Student: The target is a putative transcriptional regulator from bacteria, with this sequence: MIRYHLKHLIADLELKLGQRVSLKEISEKTGIHLSTLSRIANQKAANTTIGNLEKICLFFDCSIGDLVEILPDQEGISQKQAK
The starting binder, a 94-residue minibinder, is this: SLEEIKDRILERVAQFQVNVVERMAERFGLSPEAKEALYDIIEAIEKSGVMEEAAEKGDLRLAVEAVRERFLESLEERYREYASRLFDEFLAEQ

Predicted structure:
């Protein structure tokens, strides 16, 4: 399962700047459709491109690992380790 | 400011659109392909500019109604009543 930290990155940037950072502004600066950013923010963008991830990271001046986290899901061996 | 109001409207509508697609996918047991087709409709509506035009007027209801009209027109008839109720529910909460 992929989790995107876009909302965390926005909140951190807002705190640093002292002003709101909208998805619309990110869309304009990155060229990524607002609908795509909304899907990423709501964890509904499993099929987004690496190019989109690169553009977001460049906007926030962050690493890919700051934006993306891979989490275990229910289909893995981790369920058996509960024993 | 007027620009901040427009941006808030666009963001709220975009988030609502994701909720609509996800609720429809759950309600009707949509395949991943069918769910992506709904997201394609949302993207086409964004490309048309109707949502942004309505948001520039500072009117959330106008922006939601513009999306509603185009989204429902793009849906198969069997999905339209449920989708329409989701729009009604959202507007009633505003």
């Amino acid at each position: 399962m992929i989790r995107y930290h876009l909302k965390h990155l926005i909140a951190d940037l807002e705190l640093k700047l002292g002003q709101r950072v909208s998805l619309k502004e990110i869309s304009e600066k990155t060229g990524i459709h607002l609908s795509t950013l909304s899907r990423i923010a709501n964890q509904k963008a499993a099929n987004t491109t690496i190019g989109n991830l690169e553009k977001i990271c460049l906007f926030f001046d962050c690493s890919i690992g700051d934006l993306v986290e891979i989490l275990p899901d229910q289909e893995g061996i981790s369920q058996k380790q509960a024993k | 400011s007027l620009e901040e109001i427009k941006d808030r409207i666009l963001e709220r509508v975009a988030q609502f659109q994701v909720n609509v697609v996800e609720r429809m996918a759950e309600r009707f047991g949509l395949s991943p392909e069918a769910k992506e087709a709904l997201y394609d409709i949302i993207e086409a509506i964004e490309k048309s500019g109707v949502m942004e035009e309505a948001a520039e007027k500072g009117d959330l209801r106008l922006a939601v109604e513009a999306v509603r009209e185009r989204f429902l027109e793009s849906l198969e008839e069997r999905y339209r009543e449920y989708a329409s109720r989701l729009f009604d529910e959202f507007l009633a909460e505003q």
Where do they meet?

Tutor: Binder helices 1 and 2 do most of the work, and helix 3 adds E52, which pairs with the target's K24. On helix 1, D7, L10, E11, A14, V18 and E22 run along a target surface that includes S22, L23, K24, L34, S38, R39 and K44. On helix 2, E36 and Y39 meet the target's R39, while E43, E46 and K47 gather around its H33, with E46 also reaching L34 and S35. The target side is rich in positive charge, with a greasy spot at L34. Structures and binding outcomes alike are computed from predicted models, not measured. Each trial is compared with the template, the best design so far.

Student: Trial 1 combines V18->P, E22->D and E43->A. In the template, V18 packs against the target's S38, R39 and K44, E22 lies against K44, and E43 hydrogen-bonds to H33. Briefly: these three replacements and predicted binding?

Tutor: Impairs it, by a large margin in the predictions, so the template stays. The model can't place the variant reliably, so no new contacts can be read. Proline disfavors the middle of a helix, which may be part of the trouble, but the three replacements aren't separated.

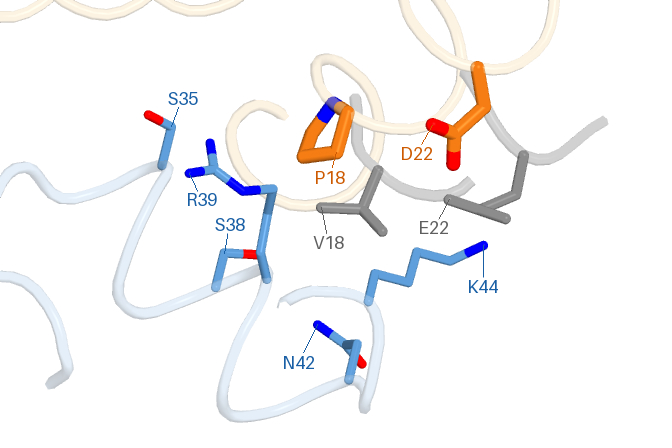
V18->P and E22->D on the binder (old side chains gray, new ones orange), near the target's S38, R39 and K44 (blue). The close-ups each come from a single predicted structure, whose polar contacts are dashed; the discussion ignores those that don't recur across predictions.

Student: Trial 2 is E3->K alone, near the start of helix 1. E3 has no steady contact with the target. If E3->K were the only difference from the template, would predicted binding remain the same?

Tutor: No, it would increase; the variant is predicted better and becomes the template. K3 forms a salt bridge with the target's E28, a natural match of opposite charges and the likely reason for the gain. There is a cost nearby: D7 loses its hydrogen bond to the target's S22 and now sits close to E28, a like charge.

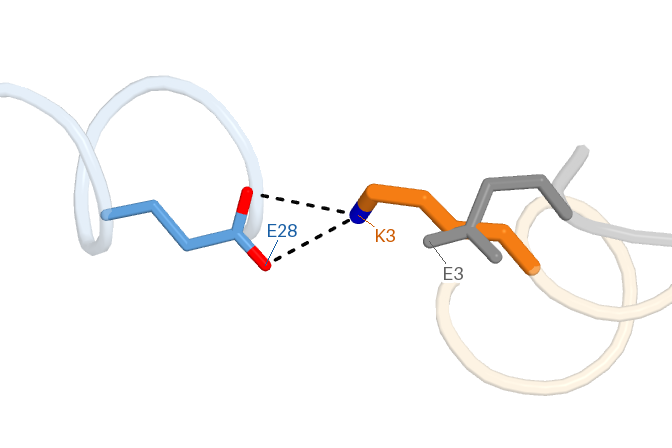
E3->K on the binder, beside the target's E28.

Student: Trial 3 joins D7->W, Q15->N and A37->E. D7 packs on the target's K24, Q15 hydrogen-bonds to N42, and A37 touches nothing steadily. Is this variant predicted to be the better binder?

Tutor: No, predicted worse, so the template is kept. W7 packs on the target's K24 and E25, N15 hydrogen-bonds to S38 and N42, and E37 makes no steady contact. The new contacts look respectable, but K3 loses its salt bridge with E28. That loss may explain the drop, though no single replacement can be blamed.

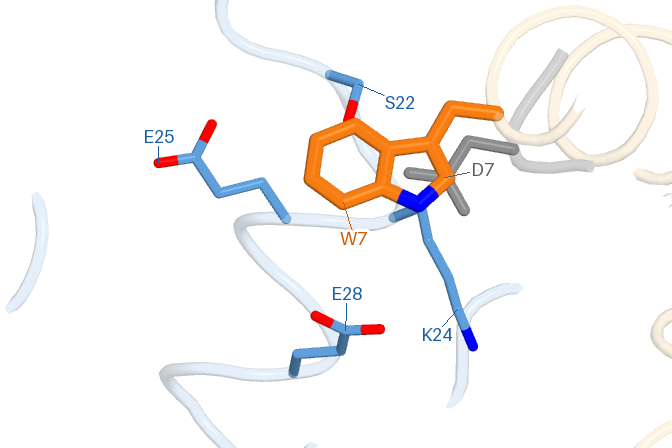
D7->W on the binder, near the target's K24, E25 and E28.

Student: Trial 4 pairs K47->R with E52->N. K47 packs on the target's H33, and E52 holds a salt bridge with K24. Does the variant gain or lose predicted affinity for the target?

Tutor: It loses affinity in the predictions, and the template stands. R47 still packs on H33, but N52 makes only slight contact with K24. Asparagine has no charge to pair with lysine, which is the likelier weakness. E11 picks up contacts with the target's S22 and the backbone of K24, evidently not enough to compensate.

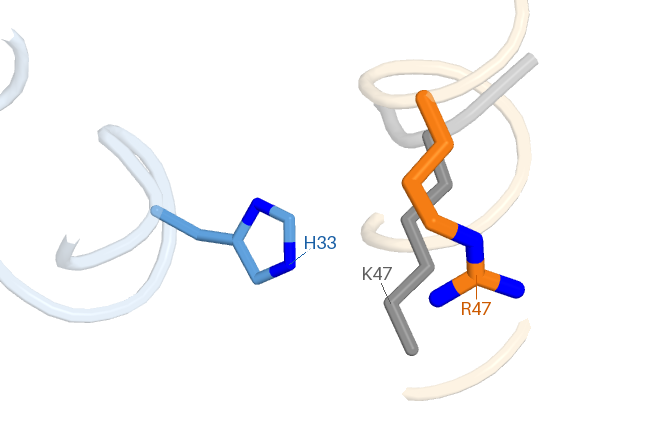
K47->R on the binder, against the target's H33.

Student: Trial 5 makes E11->M and E43->P. E11 packs on the target's L23, and E43 on H33. Briefly: the pair and predicted binding?

Tutor: Impairs it, heavily, in the predictions; the template is unchanged. The modelled complex is too uncertain to show what M11 or P43 would touch. A proline within helix 2 is a plausible culprit, but E11->M could contribute too.

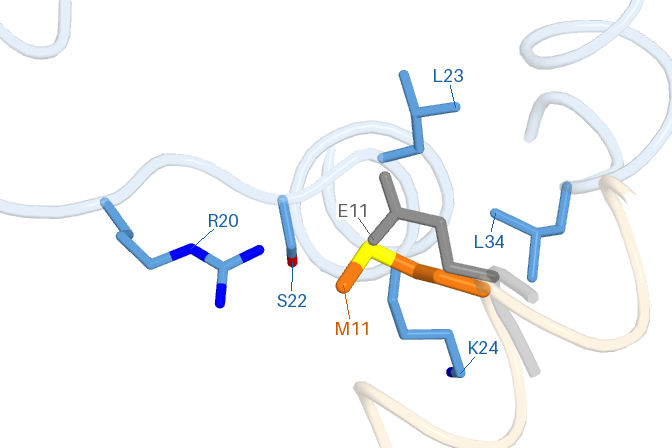
E11->M on the binder, near the target's L23, K24 and L34.

Student: Trial 6 brings E11->K, E36->D and K47->R. E11 packs on the target's L23, E36 forms a salt bridge with R39, and K47 packs on H33. If these were the only differences from the template, would predicted binding remain the same?

Tutor: No, it would decrease, and by a lot, so the template carries on. Again there is no trustworthy placement from which to read contacts. One inference is that K11 adds positive charge where the target already has R20 and K24. The effect of shortening E36 can't be separated from that.

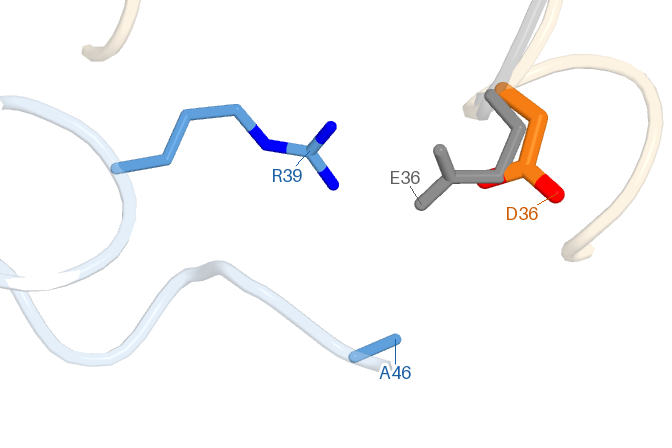
E36->D on the binder, laid onto the earlier design's pose, near the target's R39 and A46.

Student: Trial 7 changes three helix 2 residues: Y39->R, E46->K and K47->L. Y39 packs on the target's R39. E46 packs on H33 and L34 and hydrogen-bonds to S35 and to the backbone of L34 and S35. K47 packs on H33. Is this variant predicted to be the better binder?

Tutor: No, predicted far worse; the template remains. The new side chains have no dependable modelled position. Y39->R would set one arginine near another, and E46->K reverses a charge, so electrostatic mismatch is a reasonable suspicion for the group as a whole.

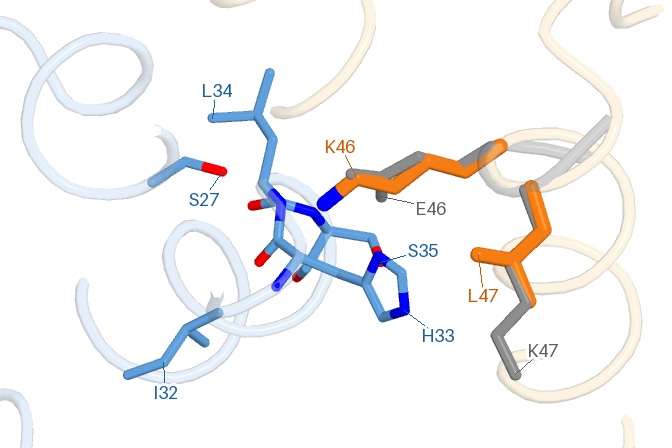
E46->K and K47->L on the binder, laid onto the earlier design's pose, near the target's H33, L34 and S35.

Student: Trial 8 is A14->H alone. A14, on helix 1, packs on the target's L34. Does the variant gain or lose predicted affinity?

Tutor: It loses affinity, with a large predicted drop, and the template holds. This replacement stands alone, so the loss belongs to it. The model gives no reliable view of H14's contacts, but a polar ring is probably a poor partner for leucine.

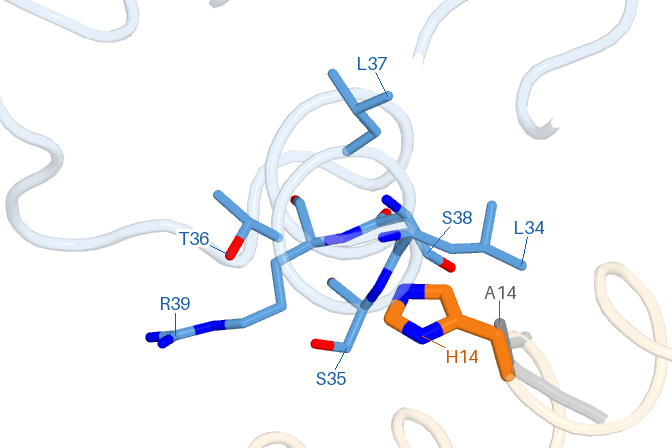
A14->H on the binder, laid onto the earlier design's pose, near the target's L34, S35 and S38.

Student: Trial 9 is E52->D alone, at the helix 3 residue that pairs with the target's K24. Briefly: E52->D and predicted binding?

Tutor: Essentially no effect, so the template isn't replaced. D52 keeps the salt bridge with K24. Aspartate is shorter but carries the same charge, which seems to be enough here.

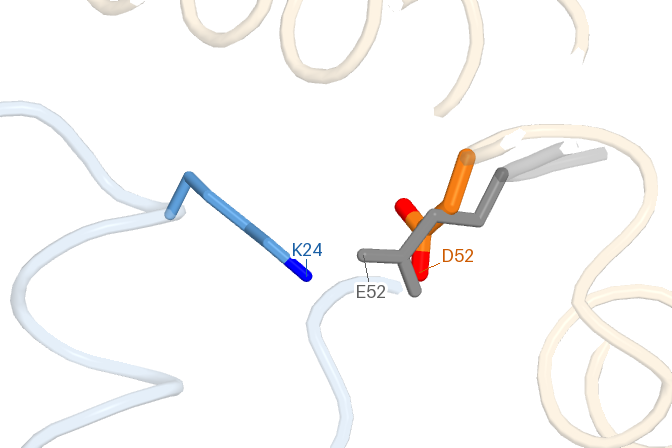
E52->D on the binder, beside the target's K24.

Student: Trial 10 keeps that E52->D and adds D7->M and E46->M. D7 packs on the target's K24, and E46 has its packing and hydrogen bonds around H33, L34 and S35. If these were the only differences from the template, would predicted binding remain the same?

Tutor: No, it would decrease sharply, leaving the template in place. The interface can't be modelled with confidence. Since E52->D alone is neutral, suspicion falls on the two methionines. Neither carries the negative charge it replaces, but the trial doesn't say which matters more.

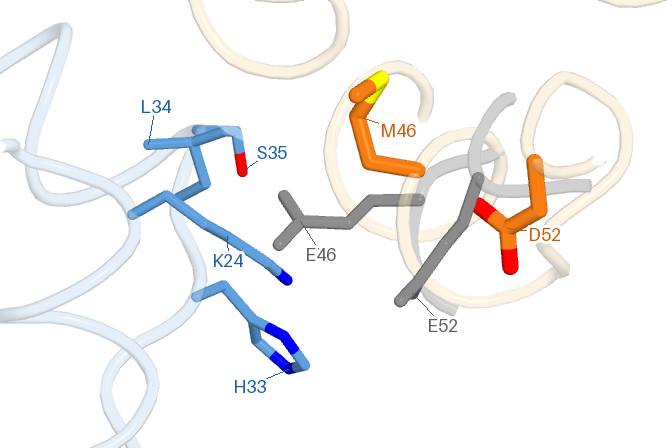
E46->M and E52->D on the binder, laid onto the earlier design's pose, near the target's K24, H33, L34 and S35.

Student: Trial 11 has V18->S and E46->W. V18 packs on the target's S38, R39 and K44; E46 is the hydrogen-bonding glutamate near S35. Is this variant predicted to be the better binder?

Tutor: No, predicted far worse, and the template is retained. No new contacts can be trusted. Tryptophan is bulky and uncharged, so it is unlikely to reproduce glutamate's hydrogen bonds, though V18->S may also do harm.

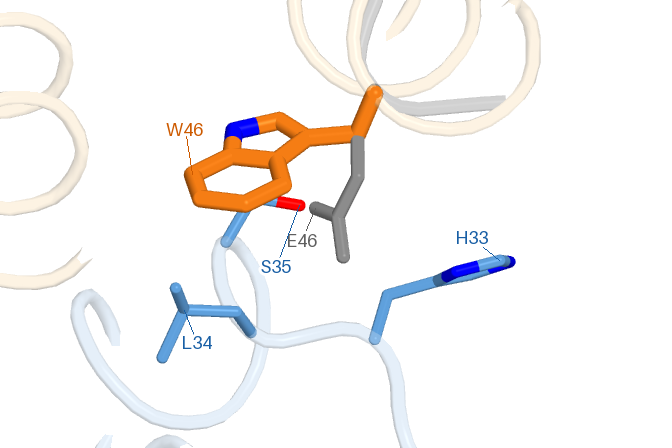
E46->W on the binder, laid onto the earlier design's pose, near the target's H33, L34 and S35.

Student: Trial 12 trims two helix 1 side chains, D7->A and E11->A. D7 packs on the target's K24, and E11 on L23. Does the variant gain or lose predicted affinity?

Tutor: It loses affinity, by a large predicted margin; the template survives. A7 just grazes the target's S22 and A11 has no steady contact. K3 also loses its salt bridge with E28, and E52 ends up near E28, a like charge. Alanine is probably too small to hold this stretch, but the two losses aren't separated.

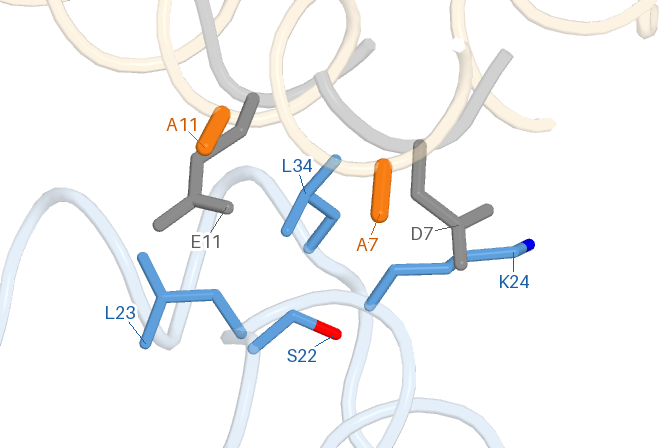
D7->A and E11->A on the binder, near the target's S22, L23 and K24.

Student: Trial 13 combines A14->I, K47->A and Y82->F. A14 packs on the target's L34, K47 on H33, and Y82, on helix 5, touches nothing steadily. Briefly: the trio and predicted binding?

Tutor: Improves it, so all three enter the template. I14 packs on the target's L34 and S35, while A47 and F82 make no steady contact. E11 now packs on L34 too and hydrogen-bonds to the backbone of K24; V18 gives up S38. A larger greasy side chain beside L34 is the likeliest help, though the trio isn't split. Losing K47's contact with H33 is evidently tolerable.

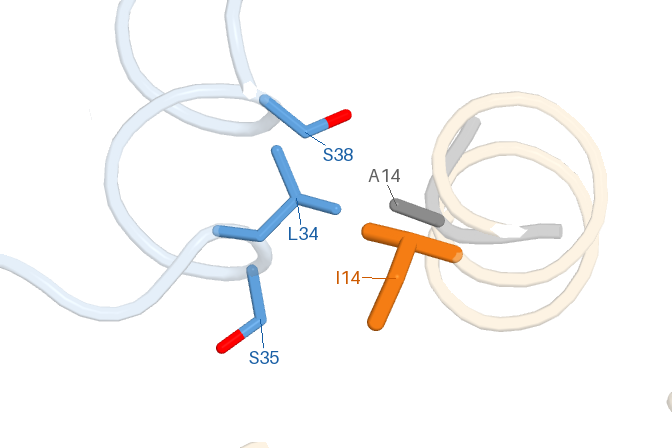
A14->I on the binder, near the target's L34, S35 and S38.

Student: Trial 14 makes E11->F and E22->T. E11 packs on the target's L23 and L34 and hydrogen-bonds to the backbone of L23 and K24; E22 packs on K44. If these were the only differences from the template, would predicted binding remain the same?

Tutor: No, it would decrease greatly, and the template stays put. The variant's contacts are too uncertain to read. Both replacements remove a negative charge from a surface facing positive target residues, a plausible shared reason.

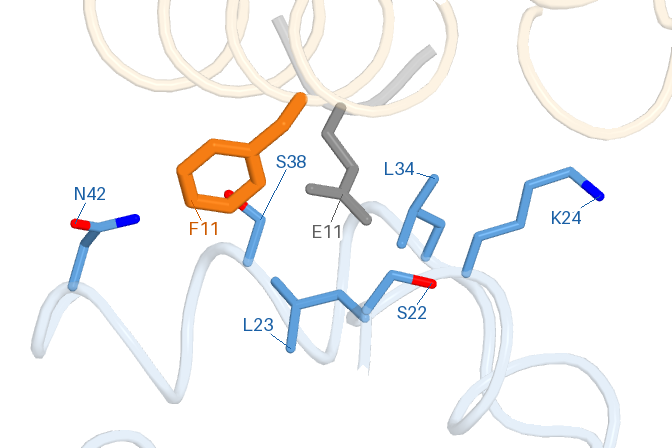
E11->F on the binder, near the target's L23, K24 and L34.

Student: Trial 15 sets D7->Y, E36->W and E46->T together. D7 packs on the target's K24, E36 has its salt bridge with R39, and E46 its hydrogen bonds around L34 and S35. Is this variant predicted to be the better binder?

Tutor: No, predicted far worse, so the template goes forward unaltered. The model settles on no reliable arrangement. Three acidic side chains vanish at once, and W36 can't form a salt bridge with R39. The individual shares remain unknown.

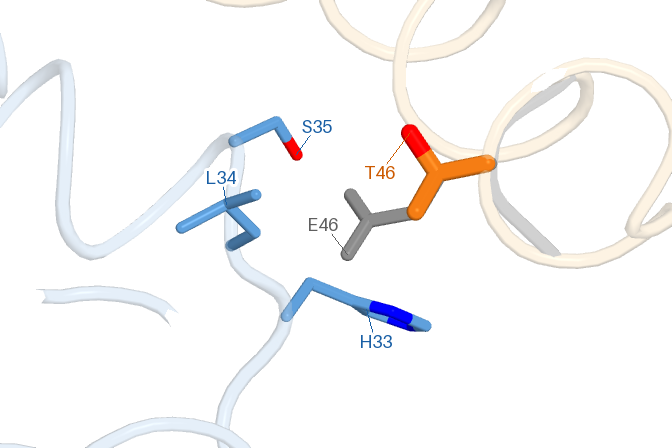
E46->T on the binder, laid onto the earlier design's pose, near the target's H33, L34 and S35.

Student: Trial 16 is K6->S with Q15->G, both on helix 1. K6 has no steady contact; Q15 hydrogen-bonds to the target's N42. Does the variant gain or lose predicted affinity?

Tutor: It gains affinity in the predictions, and both replacements join the template. S6 touches nothing steadily, and G15 only brushes S38. D7 recovers its hydrogen bond to S22 and moves out of E28's like-charge range, while I14 reaches S38. E11 loses its backbone hydrogen bonds. D7's recovery may help, but the contacts don't fully explain the gain or divide it between the two.

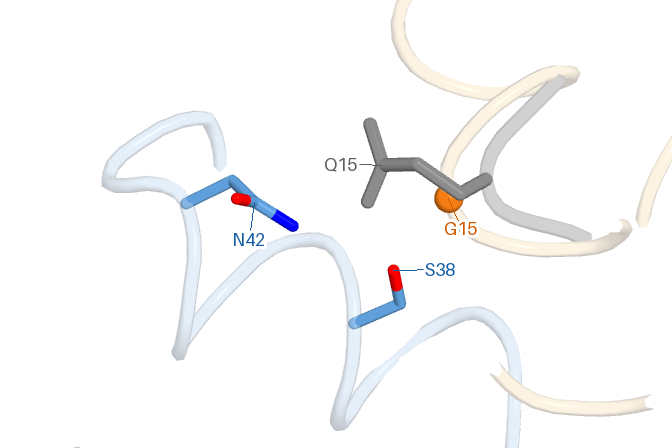
Q15->G on the binder, near the target's S38 and N42.

Student: That was the last trial. Which design is best overall?

Tutor: The one from trial 16, predicted far better than the start. It carries E3->K, K6->S, A14->I, Q15->G, K47->A and Y82->F: SLKEISDRILERVIGFQVNVVERMAERFGLSPEAKEALYDIIEAIEASGVMEEAAEKGDLRLAVEAVRERFLESLEERYREFASRLFDEFLAEQ

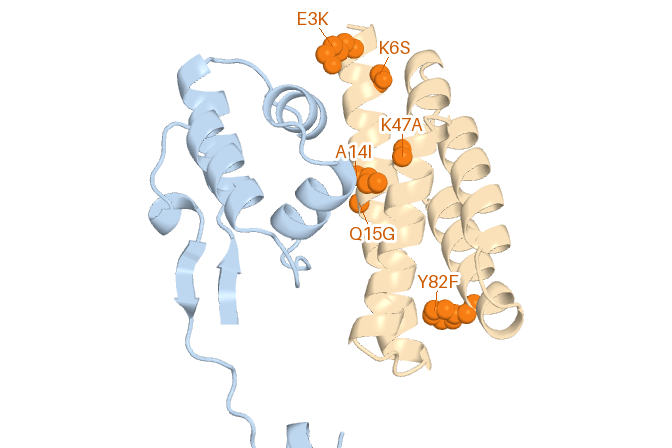
The whole final complex, with the target pale blue, the binder pale orange and the side chains that differ from the start as orange spheres.

Student: So what does this target want from a binder?

Tutor: The predictions favor acidic side chains facing its positive patches: E36 toward R39, E22 near K44, and E52 or D52 toward K24. They also favor a lysine at position 3 for E28, the clearest single gain. At 14, a greasy side chain suits L34: isoleucine appears in an improved design, while histidine alone is strongly disfavored.

Keep E46, which packs on H33 and L34 and hydrogen-bonds around S35; K, M, W and T all appear only in much worse variants. Every replacement tried at D7 or E11 also comes with a loss. These positions were always changed in company, so the case for each is suggestive, not proven. The same doubt covers V18, Y39 and E43.

Positions 15 and 47 look more forgiving, since glycine and alanine there occur in improved designs. Avoid prolines within the contacting helices, uncharged residues opposite K24 at 52, and added positive charge near R20, K24 or R39.